The target is a Nif11 family protein from Hormoscilla sp. GUM202, possibly a single domain of it: MTAFMNPEEKKQLISSLVERLQEHPHLLMRFSSVLDIVENIDDTCETASCTESKLIVEFQKMGKEALEDWGKTQEKKKAKACEQSQP

The starting binder was a 121-residue nanobody: QVQLQESGGGLVQPGGSLRLSCAASGRTFSNSLMSWFRQAPGKEREFVATAFWKLGITFYADSVQGRFTVSRDNAKNTVYLQMNSLKPEDTAVYYCAIDQKNSDGDYESYWGQGTQVTVSS

Numbering is sequential along each chain, not by an antibody scheme. The site was helical. The nanobody's CDR2, with Leu33 of CDR1 and framework Phe47, covered a stretch of the target from Val18 to Asp36, including nonpolar Pro25, Leu28 and Met29. CDR3 met a more polar patch formed by target His26, Arg30, Ser33, Glu58, Lys61 and Glu65.

All structures were modelled, and the binding effects were computed from them rather than measured. Each variant was compared with the template, the best design up to that point. Mutations always refer to the nanobody.

## Variant 1

S32P/G105K changed CDR1 Ser32, which grazed target Met29, and CDR3 Gly105, whose backbone hydrogen-bonded to target Arg30. Predicted binding was greatly reduced, and no reliable pose emerged. A lysine beside target Arg30 and Lys61 could be repelled, while proline could distort CDR1.

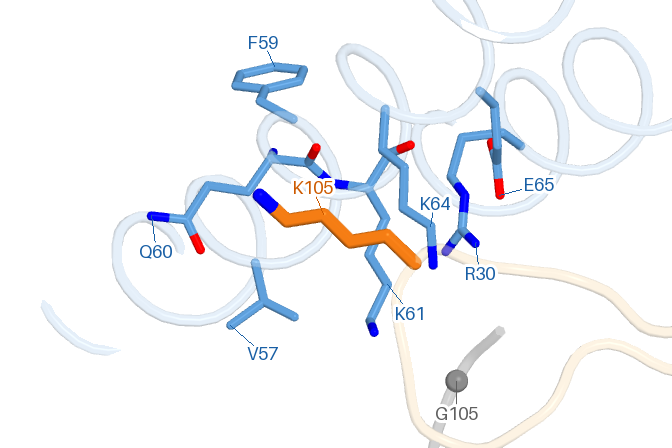
G105K laid onto the template's pose near target Arg30, Lys61 and Glu65, with the old residue gray, the new orange and the target blue. Throughout, dashed lines are the polar contacts of just the one model drawn; the discussion ignores those that don't recur across predictions.

## Variant 2

In L33Y/L55Y/S109N, Leu33 had rested on target Pro25 and Met29, Leu55 on target Ser32, and Ser109 at the edge of target His26. Predicted affinity fell steeply. The model could not place this binder with confidence; the tyrosines may have been too bulky.

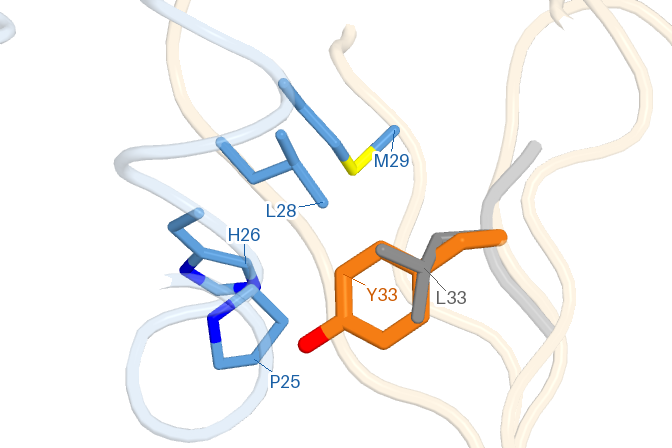
L33Y laid onto the template's pose beside target Pro25, His26, Leu28 and Met29.

## Variant 3

S32A/F52L altered the peripheral Ser32 and shrank CDR2 Phe52, which lay across target Leu28, Met29 and Ser32. The pair was predicted to destabilize the complex severely, leaving no dependable pose. Losing a broad ring from this nonpolar patch seems the likelier cause.

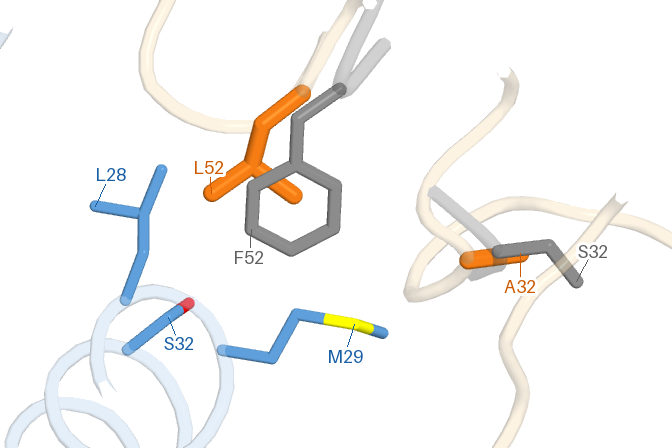
F52L and S32A with target Leu28, Met29 and Ser32.

## Variant 4

S32P/K101R/S109Y combined two marginal serines with Lys101, which hydrogen-bonded to target Ser33 and paired with Glu58, close to the like-charged Arg30. Computed binding went far down, and the placement became uncertain. Arginine keeps the charge, so proline or tyrosine was the more suspect change.

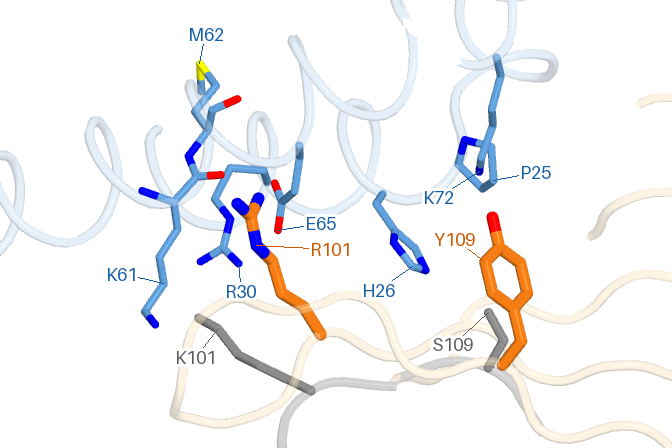
K101R and S109Y laid onto the template's pose near target His26, Arg30 and Glu65.

## Variant 5

N31V/L55H/D99G replaced Asn31, at the fringe of target Met29, Leu55, against target Ser32, and Asp99, which packed and hydrogen-bonded with target His26. This was expected to hurt badly. With no trustworthy pose, the cause stayed unclear, although glycine may have loosened the base of CDR3.

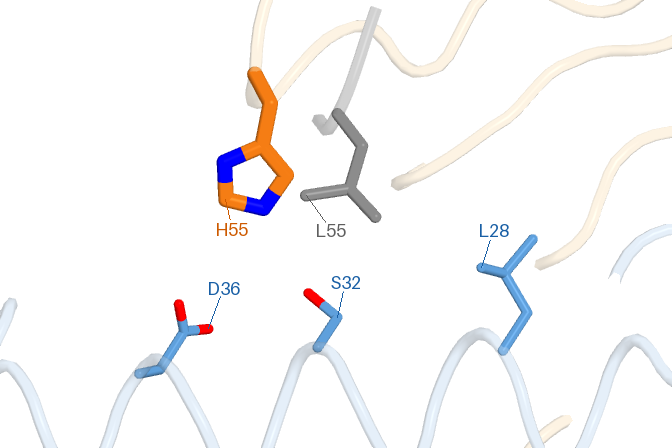
L55H with target Leu28, Ser32 and Asp36.

## Variant 6

Alongside Ser32 and Leu33, both by target Met29, S32H/L33V/Y107K changed Tyr107. Its ring lay against target His26, Met29, Arg30 and Glu65, and it hydrogen-bonded to the Met29 backbone. Predicted affinity dropped sharply, and no convincing complex formed. Lysine would remove the ring and bring positive charge near target Arg30, both plausibly costly.

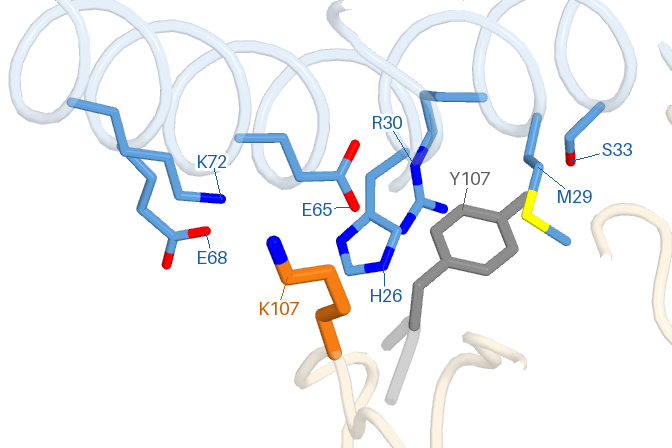
Y107K laid onto the template's pose among target His26, Met29, Arg30 and Glu65.

## Variant 7

F52I/F59W/D106L changed Phe52 on the nonpolar patch, Phe59 against target Glu19 and Gln22, and Asp106, salt-bridged to target Lys61. Predicted binding was reduced. Ile52 no longer reached target Ser32, Trp59 traded Glu19 for Leu28, and Leu106 merely leaned on Lys61 and Lys64. Binder Lys54 and Lys101 also lost their hydrogen bonds, and Ile57 left target Val18. The new packing apparently did not repay these losses.

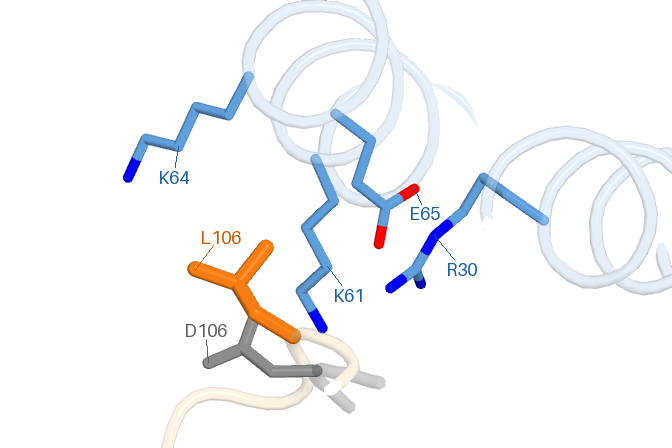
D106L with target Arg30, Lys61, Lys64 and Glu65.

## Variant 8

N31W/F52A enlarged Asn31, which only brushed target Met29, and removed the Phe52 ring from target Leu28, Met29 and Ser32. Computed binding fell heavily, with no credible pose. Alanine probably left a gap that a tryptophan in the neighboring loop could not fill.

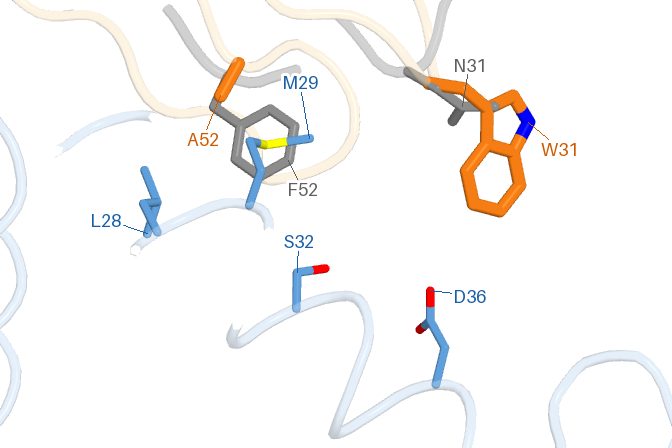
F52A and N31W with target Leu28, Met29, Ser32 and Asp36.

## Variant 9

F59L/Y107S removed two rings, one against target Glu19 and Gln22, the other spanning His26, Met29, Arg30 and Glu65. Strong destabilization was predicted. Leu59 kept its neighbors and added target Val18. Ser107 hydrogen-bonded to target His26 and still touched Met29, but gave up Arg30 and Glu65, while binder Asp99 lost His26 and Asp106 moved near the like-charged Glu65. Position 107 seemed to need broad packing more than hydrogen bonds.

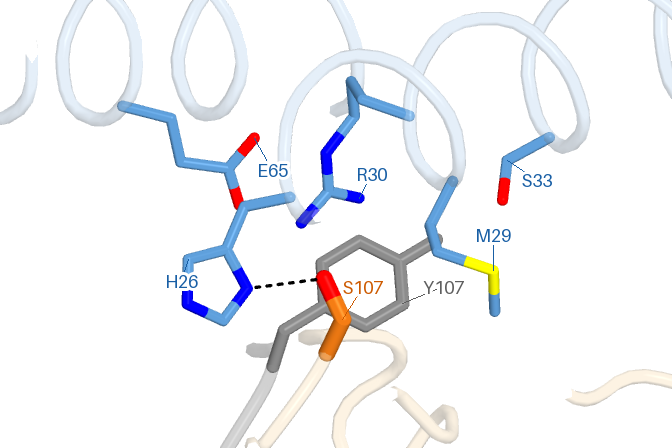
Y107S with target His26, Met29, Arg30 and Glu65.

## Variant 10

G105L/S109A changed Gly105, bonded through its backbone to target Arg30, and Ser109, which skimmed target His26. Predicted affinity plunged, and the pose was unresolved. As in variant 1, a large side chain at 105 may have crowded the turn.

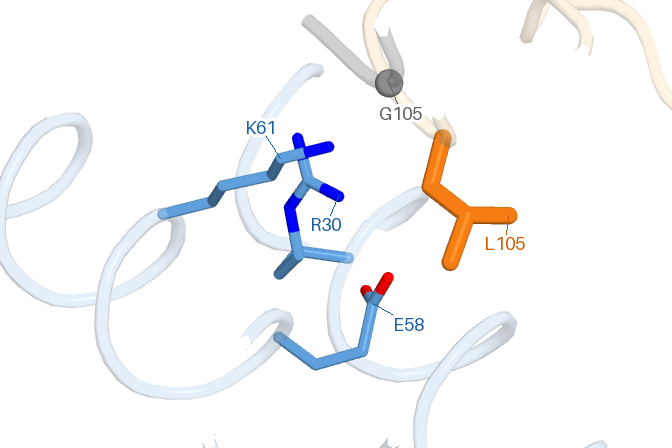
G105L with target Arg30, Glu58 and Lys61.

## Variant 11

D99T/S109D moved an acid from position 99, where it packed and hydrogen-bonded with target His26, to position 109, which had hardly touched that residue. Predicted binding was improved, and this became the template. Asp109 took over both interactions, leaving Thr99 loosely near target Pro25, His26 and Met29. The carboxylate may approach the histidine better from 109, though neither mutation was tested alone. The gain came despite binder Phe52 leaving target Leu28, and Lys54 and Leu55 leaving target Ser32.

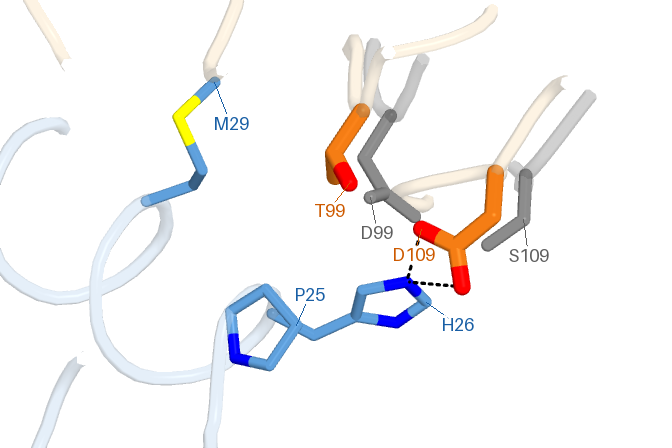
D99T and S109D with target Pro25, His26 and Met29.

## Variant 12

In I57L/F59Y/G105S, Ile57 had touched target Val18, Phe59 had covered Glu19 and Gln22, and Gly105 had bonded to Arg30. Computed binding went down. Yet all those contacts survived, Tyr59 added a hydrogen bond to target Glu19, and Ser105 reached Lys61. The contacts did not explain the decline.

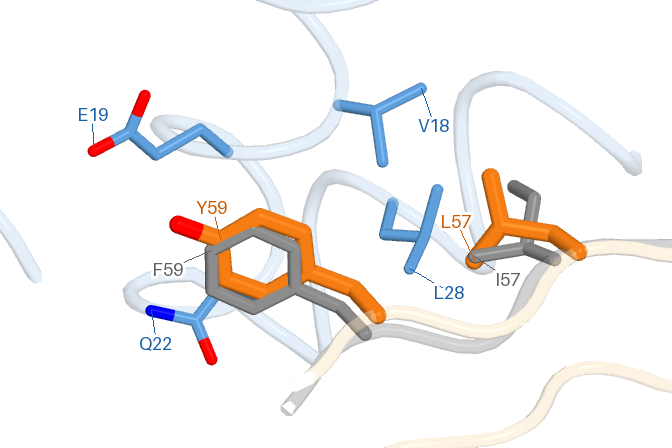
F59Y and I57L with target Val18, Glu19, Gln22 and Leu28.

## Variant 13

I57L/K101R/Y107F made conservative swaps at Ile57, on target Val18; Lys101, now bonded to target Ser33 but not Glu58; and Tyr107, on target His26, Met29 and Arg30. Predicted binding was essentially unchanged, so the template stayed. Arg101 restored the Glu58 salt bridge, and Phe107 reached Glu65 while giving up the hydrogen bond to Met29. Leu57 still touched Val18, but may have offset gains in CDR3.

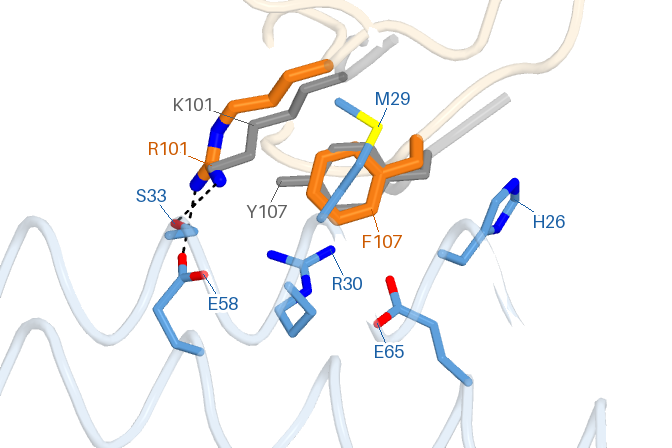
Y107F and K101R with target His26, Met29, Arg30, Ser33, Glu58 and Glu65.

## Variant 14

L33V/F52N changed Leu33, now against target Pro25, Leu28 and Met29, and Phe52, against target Met29 and Ser32. The expected damage to binding was large. Val33 retained only Met29, and Asn52 had no lasting contact. New contacts elsewhere, including binder Glu44 with target Lys76, suggested that the nanobody had shifted after losing its nonpolar anchor.

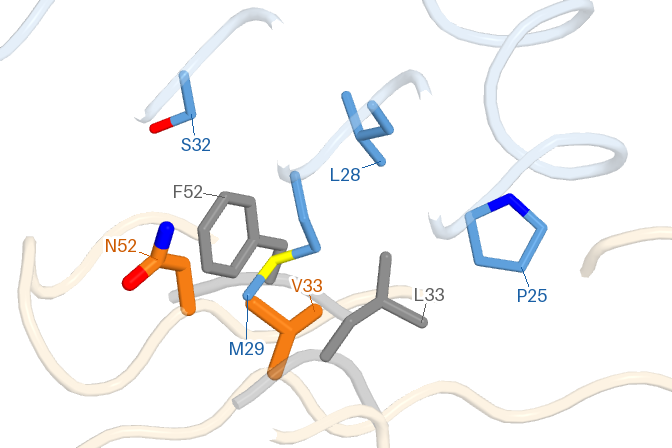
L33V and F52N with target Pro25, Leu28, Met29 and Ser32.

## Variant 15

K101R/Y107F/E108D revisited Lys101, by target Ser33, and Tyr107, over target His26, Met29 and Arg30, and shortened Glu108, which grazed His26. Predicted affinity rose, and all three mutations entered the template. Arg101 again bridged to target Glu58, and Phe107 extended to Glu65. Binder Phe52 regained target Leu28, Lys54 regained Ser32, and Thr50 met Gln22. Asp108 made no persistent contact, so the advantage over variant 13 could reflect keeping Ile57, an indirect effect of Asp108, or both.

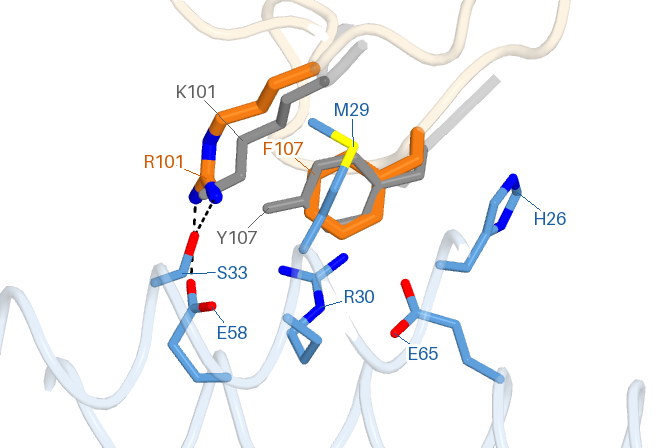
Y107F and K101R with target His26, Met29, Arg30, Ser33, Glu58 and Glu65.

## Variant 16

S32D/M34V changed Ser32, at the rim of target Met29, and Met34, which had no regular target contact. Computed binding held about level, and the template was kept. Asp32 remained marginal and Val34 stayed off the interface, consistent with the lack of effect.

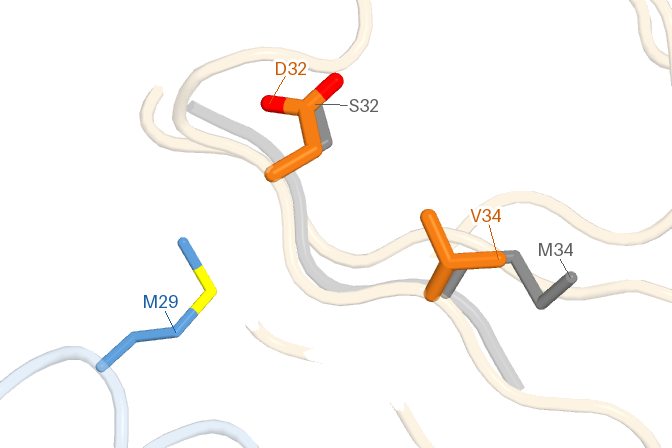
S32D and M34V with target Met29.

## Variant 17

S32L/I57V enlarged the same rim serine and trimmed Ile57, which now touched both target Val18 and Leu28. The combination was predicted to destabilize the complex. Leu32 gained nothing, and Val57 kept only Val18, perhaps being too short to span the two.

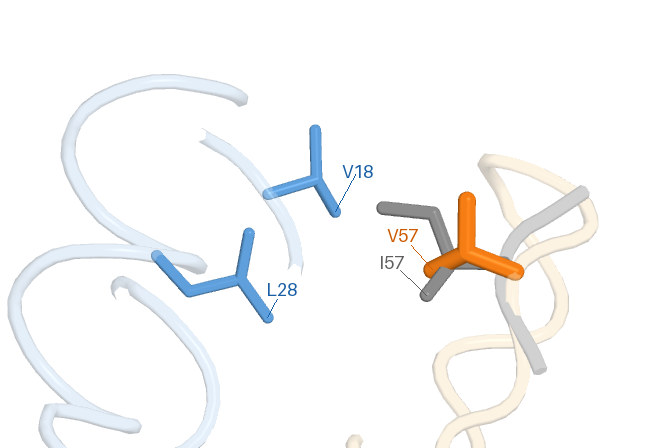
I57V with target Val18 and Leu28.

## Variant 18

R101K/F107Y/D109S restored three starting residues, replacing Arg101 at target Ser33 and Glu58, Phe107 on its broad patch, and Asp109 at target His26. Predicted affinity fell. Lys101 lost both partners but stayed near target Arg30. Tyr107 made hydrogen bonds but left Glu65, and Ser109 bonded to His26 without packing against it. CDR2 contacts also slipped. This supported the three template residues as a group.

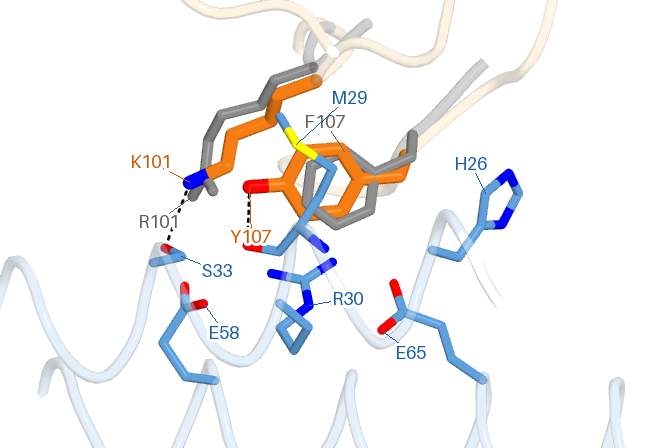
F107Y and R101K with target His26, Met29, Arg30, Ser33, Glu58 and Glu65.

## Variant 19

I57L/R101H changed the isoleucine spanning target Val18 and Leu28 and the arginine linking target Ser33 and Glu58. These mutations were expected to hurt. Leu57 only skimmed Leu28, and His101 kept Ser33 but lost the salt bridge, as a shorter, mostly neutral side chain might. A new bridge from binder Asp106 to target Arg30 evidently did not compensate.

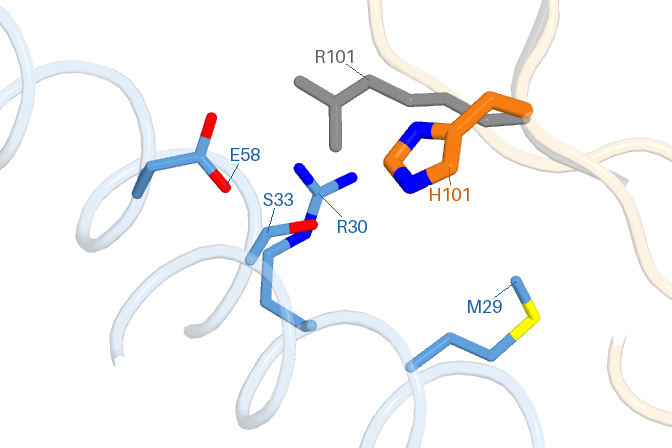
R101H with target Met29, Arg30, Ser33 and Glu58.

## What the target wants

The best design was variant 15, carrying D99T/K101R/Y107F/E108D/S109D. Its predicted binding was improved over the start, with moderate confidence in the modelled interface: QVQLQESGGGLVQPGGSLRLSCAASGRTFSNSLMSWFRQAPGKEREFVATAFWKLGITFYADSVQGRFTVSRDNAKNTVYLQMNSLKPEDTAVYYCAITQRNSDGDFDDYWGQGTQVTVSS

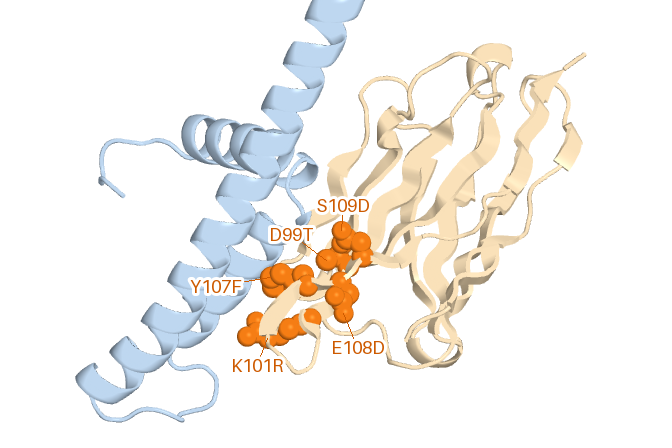
The final complex, with the target pale blue, the binder pale orange and the side chains that differ from the start as orange spheres.

Every variant combined mutations, so preferences at single positions remain inferences. The predictions favored nonpolar cover for target Val18, Pro25, Leu28 and Met29, supplied by binder Leu33, Phe52 and Ile57, with Phe59 alongside on Glu19 and Gln22. Binder Lys54 paired with target Asp36 and was never varied.

In CDR3 they favored an aromatic ring at 107 over target His26, Met29 and Arg30, with its hydroxyl dispensable. They also favored a long cation at 101 reaching target Ser33 and Glu58, an acid at 106 for Lys61, and Asp109 against His26, together with Thr99. By the same predictions, a designer should avoid replacing Phe52 or Gly105, removing the ring at 107, reshaping Leu33 or Ile57, or assuming that an extra hydrogen bond will make up for lost packing.